# Side-chain swaps in a nanobody modelled against RPB7

The target was DNA-directed RNA polymerase II subunit RPB7.

Target sequence: MFYHISLEHEILLHPRYFGPMLSDTVRQMLFTEVEGTCTGKYGFVIAVTTIDDIGSGMVQPGRGFVLYPIKYKAIVFRPFKGEVLDAIVSQVNKIGLFCEIGPMQCFISRHVSRATGLGSRLFFLVF

Starting nanobody, numbered sequentially along the chain: QVQLVESGGGLVQPGRSLRLSCAASGYPIRDNNMAWYRQAPGKQRELVASITRKGFIYYADSVKGRFTISRDNGKNTVYLQMNSLKPEDTAVYYCNVLATDYWGQGTQVTVSS

Predicted complex (target, then binder):
Amino acid sequence: MFYHISLEHEILLHPRYFGPMLSDTVRQMLFTEVEGTCTGKYGFVIAVTTIDDIGSGMVQPGRGFVLYPIKYKAIVFRPFKGEVLDAIVSQVNKIGLFCEIGPMQCFISRHVSRATGLGSRLFFLVF
Amino acid sequence: QVQLVESGGGLVQPGRSLRLSCAASGYPIRDNNMAWYRQAPGKQRELVASITRKGFIYYADSVKGRFTISRDNGKNTVYLQMNSLKPEDTAVYYCNVLATDYWGQGTQVTVSS
């Protein structure tokens, strides 16, 4: 299922990026670091929708990197355990299936025991 | 200089269709996530639909099956096809580059008899 949820992430900013474009840089780093990633708890992050808070930077020991705590909202795709999903098979070969389950591109190995719909029906299980 | 210009709004009867367009200039939509929001009188602005740079699409439950978002990167334009319009769809519709302050001016959609 798709959810629009609030999330948190920390951005570690290299000193060379300090300047008047700081907020744009932090925003782009957030997109790069979270979009398309999977967190086991929340599923796949599809798109950041809002940046709700860019917290105070915390200077880190050593080379002067600054850690920014970010609060944001995103659209996530989180299949729940036992959910049956319709999938579109894009490629079949000897080692498995390439398919699309909602917004995700998936590979289902013939040897993997993730219970991902071997045969004519495909499904994705989240552990 | 980023500009987003919405068009295609208007007054229509329930059950009819409208197609909104959002033309972007000074900003290539190809590499960005785009969205339509709406704001009805007395309500907060809500996300209606979004389309990512990779082509993933999200719809709010209230419009799923009736609205279709699309993009034309060559024309730098995002569309919202709105079918089977209901009075509850009455709002100002805004185009947005997701997670930015880049918003259009809005276009009024009114669905009433």
């Amino acid at each position: 299922m798709f959810y629009h949820i609030s999330l948190e992430h920390e951005i570690l900013l290299h000193p060379r990026y300090f300047g008047p474009m700081l907020s744009d840089t932090v925003r782009q780093m957030l997109f790069t670091e979270v979009e398309g990633t999977c967190t086991g708890k929340y599923g796949f992050v599809i798109a950041v929708t809002t940046i709700d808070d860019i917290g105070s930077g915390m200077v880190q020991p050593g080379r002067g990197f600054v850690l920014y705590p970010i609060k944001y909202k995103a659209i996530v795709f989180r299949p729940f355990k036992g959910e049956v999903l319709d999938a579109i098979v894009s490629q079949v070969n000897k080692i498995g299936l390439f398919c699309e389950i909602g917004p995700m591109q998936c590979f289902i190995s013939r040897h993997v025991s993730r219970a991902t719909g071997l045969g004519s029906r495909l499904f994705f299980l989240v552990f | 200089q980023v500009q987003l210009v919405e068009s295609g709004g208007g007054l229509v009867q329930p059950g009819r269709s409208l197609r909104l367009s959002c033309a972007a200039s000074g900003y290539p939509i190809r590499d960005n996530n785009m969205a339509w929001y709406r704001q009805a009188p007395g309500k907060q602005r809500e996300l209606v639909a979004s389309i990512t740079r990779k082509g993933f699409i999200y719809y709010a439950d209230s419009v799923k099956g009736r609205f279709t978002i699309s993009r034309d990167n060559g024309k730098n334009t995002v569309y919202l096809q709105m079918n089977s319009l209901k009075p509850e769809d009455t709002a100002v519709y805004y185009c947005n580059v997701l997670a930015t302050d880049y918003w259009g001016q809005g276009t009024q959609v009114t669905v009433s008899s």

All structures and binding changes described here were predicted by a computational model, not measured.

## Trial 1: D31N+F56Y

Nanobody Asp31, in CDR1, had no stable target contact, while Phe56, in CDR2, rested against target Ile46 and Pro103. Predicted affinity rose, and the variant became the parent.

Asn31 formed a backbone hydrogen bond to target Gln28, and Tyr56 kept Pro103. Nanobody Tyr27, Asn32 and Thr100 engaged target Arg27, although Arg53 lost its salt bridge to target Glu35. The added contacts may explain the gain, but neither swap was tested alone.

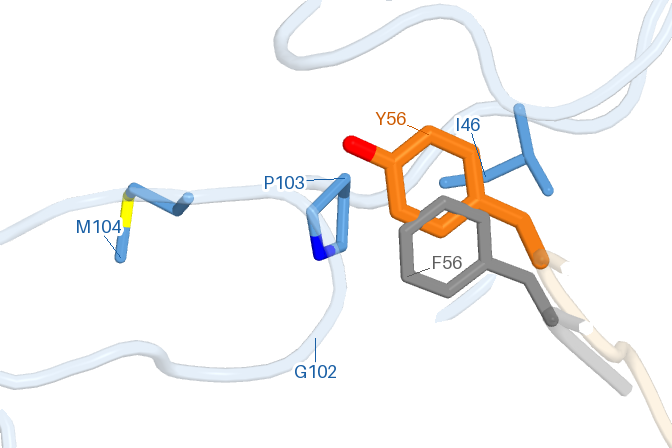
F56Y (old side chain gray, new orange) beside target Ile46, Gly102, Pro103 and Met104 (blue). Dashes in these pictures mark polar contacts in a single prediction; the discussion ignores those that don't recur across predictions.

## Trial 2: Y58M

The CDR2 residue Tyr58 lay against target Phe2 and Ile75. With methionine there, predicted affinity fell, so tyrosine stayed.

Met58 reached only Ile75, and the nanobody's framework Leu47 lost that same residue. Although the Arg53 salt bridge returned, a flexible chain probably covered this hydrophobic patch less well than a ring.

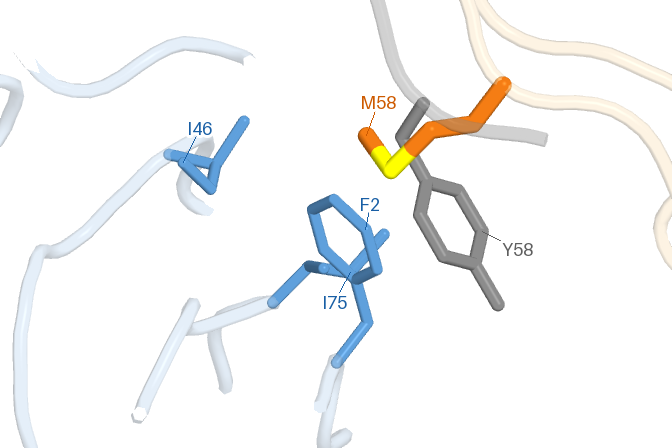
Y58M with target Phe2, Ile46 and Ile75.

## Trial 3: Y27D+T52S

In the parent, CDR1 Tyr27 hydrogen-bonded to target Arg27, and CDR2 Thr52 sat against target Ala47. Predicted affinity was essentially unchanged, and neither swap was kept.

Asp27 found no lasting partner despite its complementary charge. Ser52 only grazed target Ile46 and Ala47, while nanobody Arg53 gained contact with target Phe31. The swaps may have been individually neutral or may have offset each other.

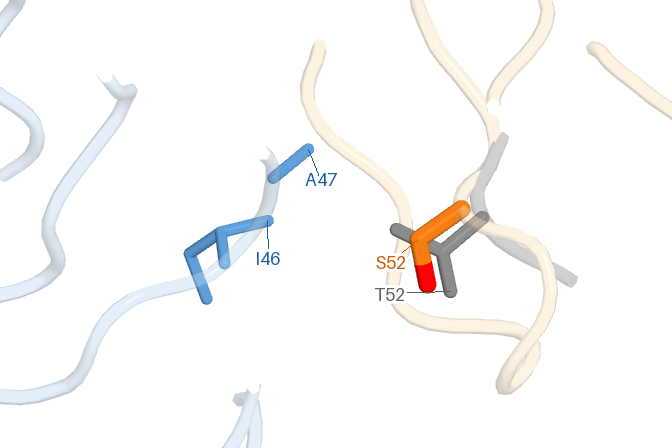
T52S with target Ile46 and Ala47.

## Trial 4: A99G

Ala99, in CDR3, nestled among target Arg27, Phe31, Thr50 and Ile51 and shared a backbone hydrogen bond with Thr49. Glycine was expected to hurt binding and was discarded.

Gly99 made only a backbone hydrogen bond to Arg27, which lost its bonds to nanobody Tyr27 and Asn32. Removing the methyl group probably both emptied a small niche and loosened the loop.

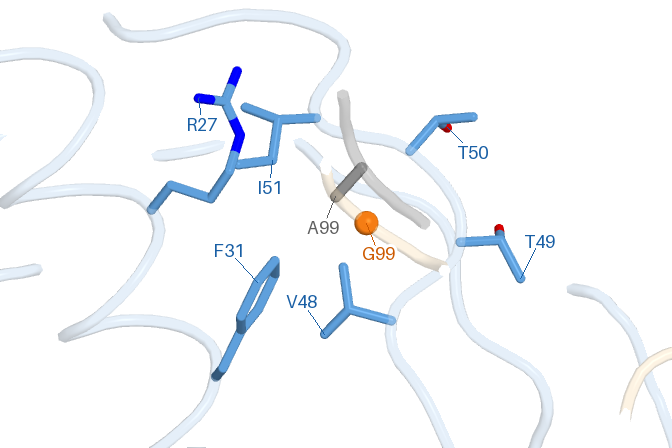
A99G with target Arg27, Phe31 and Val48 to Ile51.

## Trial 5: T52W

Tryptophan replaced nanobody Thr52, the CDR2 neighbor of target Ala47. By the model, this variant was far less likely to bind, and the parent stood.

No reliable bound arrangement emerged. The indole was plausibly too large for a position so close to the target strand.

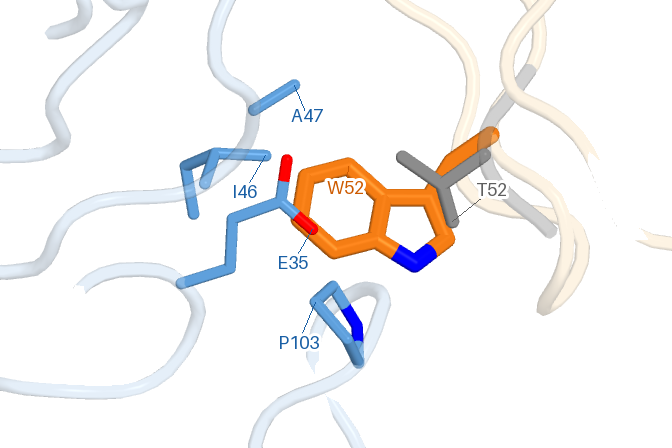
T52W with target Glu35, Ile46, Ala47 and Pro103.

## Trial 6: S50W+R53T

Both CDR2 residues made only glancing contacts: Ser50 with target Ala47 and Ile75, and Arg53 with target Gln28, Phe31, Thr32 and Glu35. Predicted affinity decreased sharply, and the pair was dropped.

The model could not place the nanobody with confidence. Crowding by Trp50, loss of the positive charge near Glu35, or both could have been responsible.

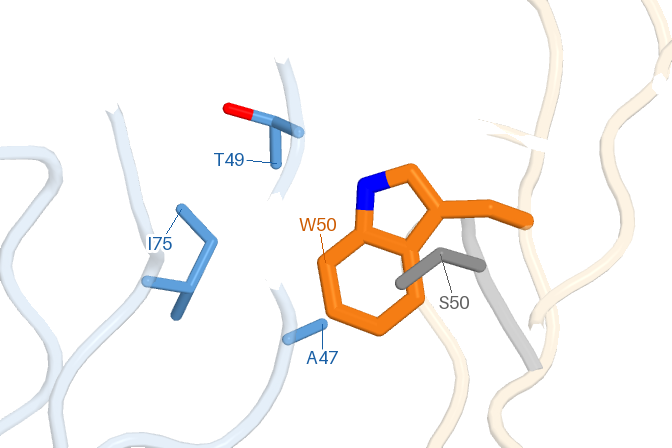
S50W with target Ala47, Thr49 and Ile75.

## Trial 7: L98N

Leu98, in CDR3, leaned on target Thr49. Predicted affinity was much lower with asparagine, so leucine was retained.

The predicted complex was too uncertain to assign contacts. A shorter, polar side chain was presumably a poor substitute for leucine's nonpolar surface against this strand.

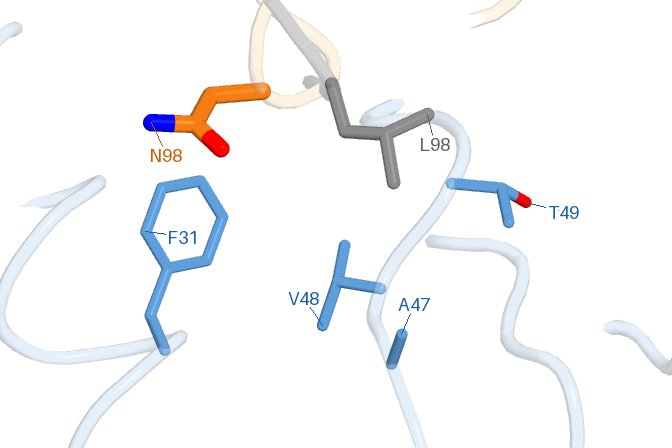
L98N with target Phe31, Ala47, Val48 and Thr49.

## Trial 8: Y56W

Nanobody Tyr56 had target Pro103 as its packing partner. Predicted affinity increased with tryptophan, and this design became the parent.

Trp56 spread across target Glu35, Gly36, Ile46, Gly102 and Pro103. Glycine and proline can leave a shallow surface that suits a flat ring, and the larger indole probably covered more of it.

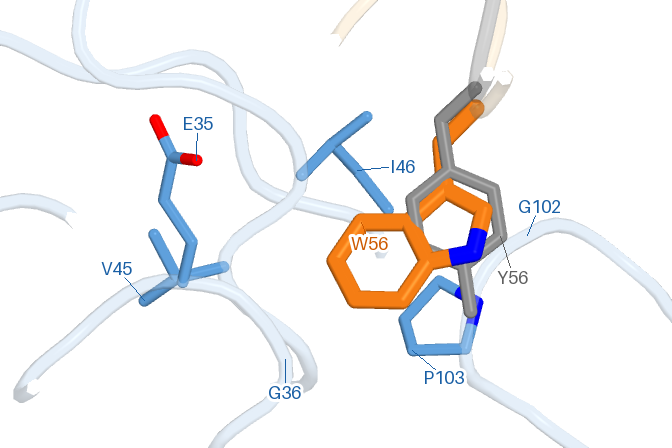
Y56W with target Glu35, Gly36, Ile46, Gly102 and Pro103.

## Trial 9: S50R

Ser50, in CDR2, just brushed target Ala47. Arginine was expected to hurt binding greatly and was not adopted.

The model gave no dependable binding geometry. Together with the Trp50 variant, this suggested little room for a large side chain, and burying a charge may have added to the cost.

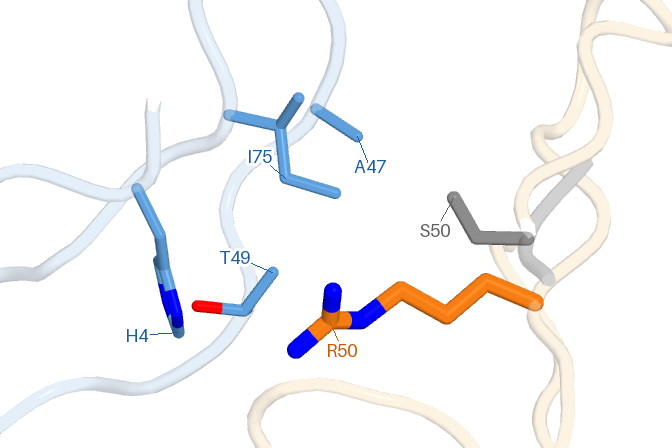
S50R with target His4, Ala47, Thr49 and Ile75.

## Trial 10: T52S

Nanobody Thr52, still against target Ala47, was changed to serine, this time alone and alongside Trp56. Predicted affinity was higher, and the swap passed into the parent.

Ser52 itself only skimmed target Ile46 and Ala47. However, nanobody Asn33 gained contact with Ala47 and a hydrogen bond to the target Val48 backbone, while Arg53 bonded to the target Phe31 backbone. Losing a methyl group may have let these neighbors settle closer. In trial 3, Y27D or the absence of Trp56 could have masked this benefit.

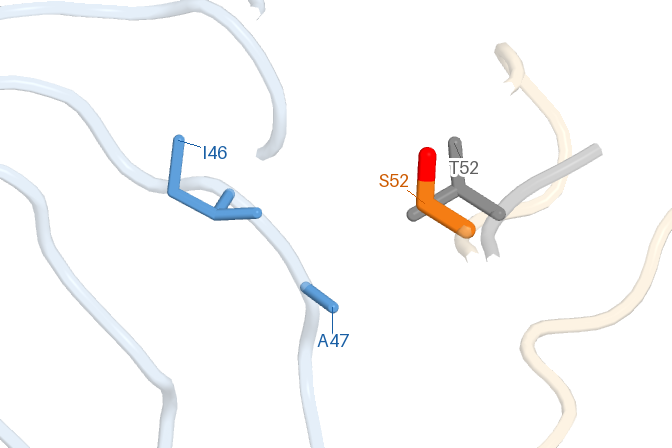
T52S with target Ile46 and Ala47.

## Trial 11: N33I

Asn33, in CDR1, touched target Ala47 and hydrogen-bonded to Glu35 and the Val48 backbone. Isoleucine made predicted affinity fall steeply, so asparagine remained.

Ile33 lay against target Phe31 and Ala47 but could not replace the hydrogen bonds. The added hydrophobic contact apparently did not compensate for leaving polar groups unpaired.

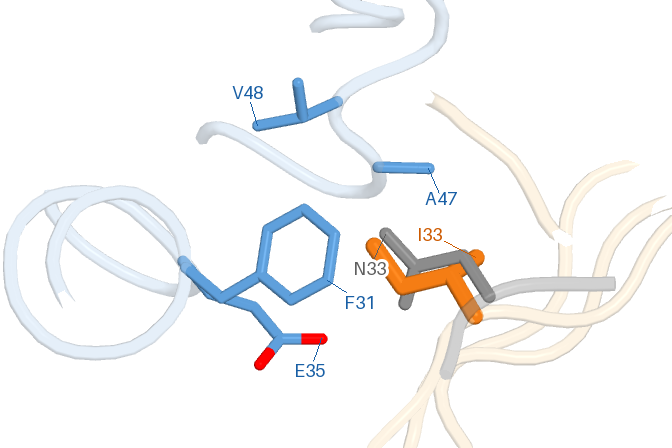
N33I with target Phe31, Glu35, Ala47 and Val48.

## Trial 12: Y58R

Arginine replaced nanobody Tyr58, which covered target Phe2 and Ile75. The design was much less likely to bind, by the model, and was set aside.

Arg58 still reached both residues, but nanobody Leu47 lost target Ile75 and Trp56 lost its packing with Glu35. As with methionine, the ring's absence seemed to unsettle neighbors, and a charge on this nonpolar patch probably worsened matters.

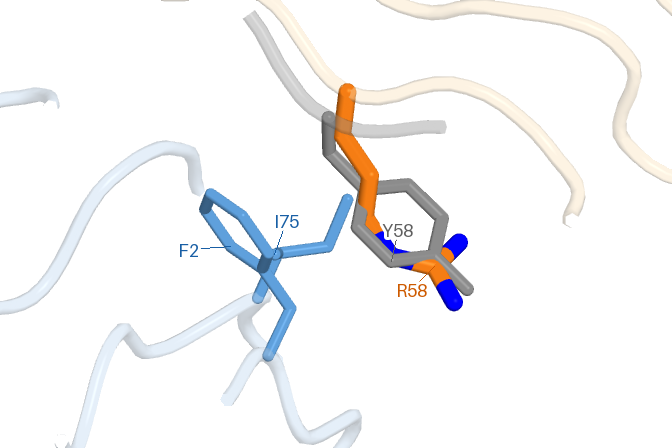
Y58R with target Phe2 and Ile75.

## Trial 13: W56F+L98Q

Nanobody Trp56 spanned the target patch around Ile46 and Pro103 and hydrogen-bonded to the Gly102 backbone, while Leu98 met target Thr49. Predicted affinity decreased markedly, leaving the parent in place.

Phe56 gained target Phe2 but lost Glu35, Gly36 and the hydrogen bond, and Gln98 still touched Thr49. Both a smaller ring and a polar residue at position 98 had fared worse in other comparisons, so either could have contributed.

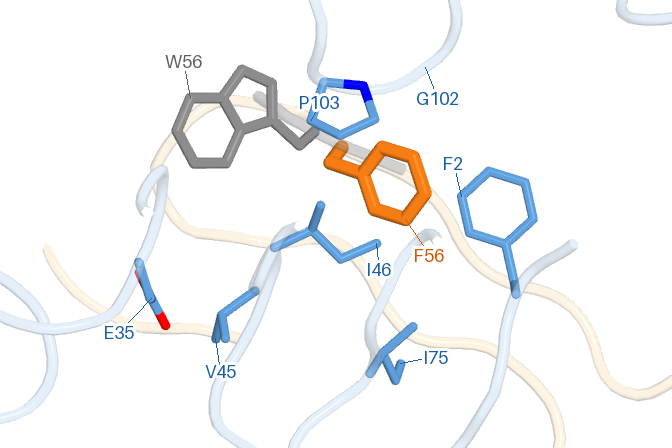
W56F with target Phe2, Glu35, Ile46, Gly102 and Pro103.

## Trial 14: N31G+N33L

In CDR1, the Asn31 backbone bonded to target Gln28, and the Asn33 side chain to target Glu35 and the Val48 backbone. The pair was expected to hurt binding severely and was not carried forward.

No trustworthy complex was obtained. Leucine, like isoleucine, lacked the polar groups of Asn33, though glycine may also have made the loop too mobile.

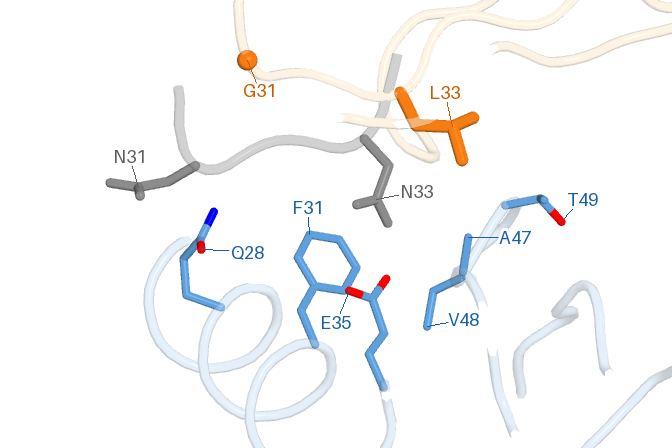
N31G and N33L with target Gln28, Phe31, Glu35, Ala47 and Val48.

## Trial 15: L98A+T100I

The CDR3 residues Leu98 and Thr100 adjoined target Thr49 and Arg27, respectively. Predicted affinity was far lower, and both original residues were kept.

Ala98 touched target Phe31 and Thr49, but Ile100 had no persistent contact. Nanobody Asn32 and Arg53 lost hydrogen bonds, while Leu47 and Trp56 gained contacts around target Phe2, His4 and Ile75. The nanobody may have tilted, though neither swap could be singled out.

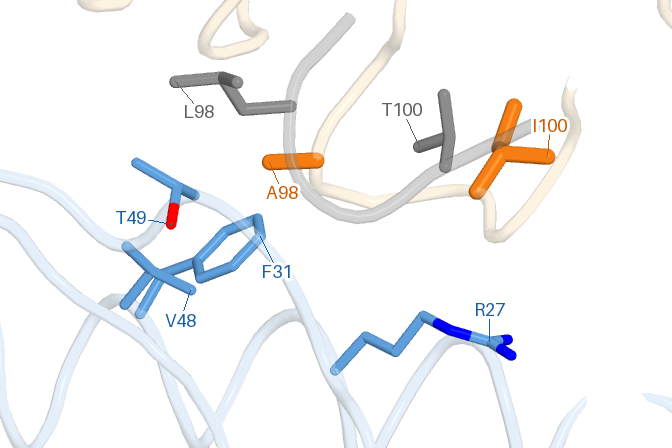
L98A and T100I with target Arg27, Phe31, Val48 and Thr49.

## Trial 16: N33Y

Tyrosine replaced nanobody Asn33, the partner of target Glu35, Ala47 and Val48. Predicted affinity fell, and the parent was retained.

Tyr33 contacted target Phe31 and Ala47 and kept a hydrogen bond to Glu35, but not to Val48. Nanobody Arg53 shifted from target Phe31 to Gln28 and Thr32, and Lys54 formed a salt bridge with Glu35. Preserving some polar bonding may explain why tyrosine cost less than isoleucine.

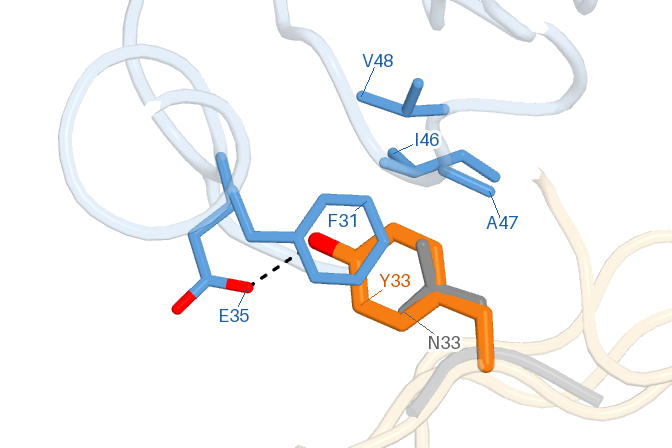
N33Y with target Phe31, Glu35, Ile46, Ala47 and Val48.

## The resulting design and the target's preferences

The best design came from trial 10 and carried D31N+T52S+F56W relative to the start. Its predicted affinity was much higher, and its interface was modelled with confidence.

Final sequence: QVQLVESGGGLVQPGRSLRLSCAASGYPIRNNNMAWYRQAPGKQRELVASISRKGWIYYADSVKGRFTISRDNGKNTVYLQMNSLKPEDTAVYYCNVLATDYWGQGTQVTVSS

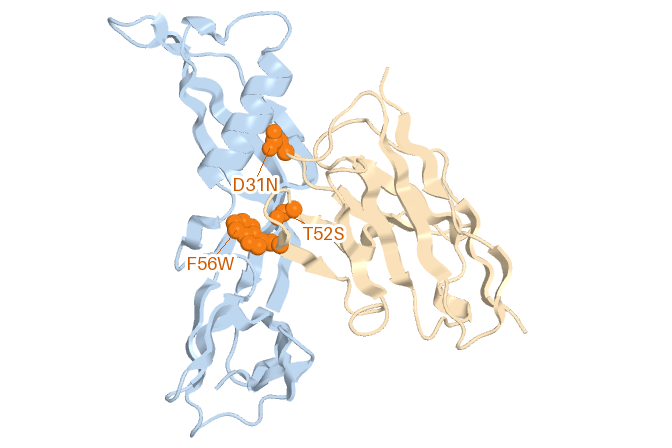
The final complex, with the target pale blue, the nanobody pale orange and side chains differing from the start as orange spheres.

The predictions favored two aromatic anchors in CDR2: Trp56 over the target's Ile46, Gly102 and Pro103, and Tyr58 on its Phe2 and Ile75. Beside the target strand around Ala47, they favored small serines at nanobody positions 50 and 52, with Asn33 bonding to target Glu35 and the Val48 backbone. In CDR3, Leu98 and Ala99 supplied nonpolar contact and backbone pairing around target Thr49.

Polar contacts completed the modelled interface, although their separate contributions were not isolated. Nanobody Tyr27, Asn31, Asn32 and Thr100 met target Arg27 and Gln28, and Arg53 paired with target Glu35.

The predictions argued against bulk at nanobody positions 50 and 52, hydrophobic or large replacements for Asn33, flexible or charged chains at 58, polar residues at 98 and glycine at 99.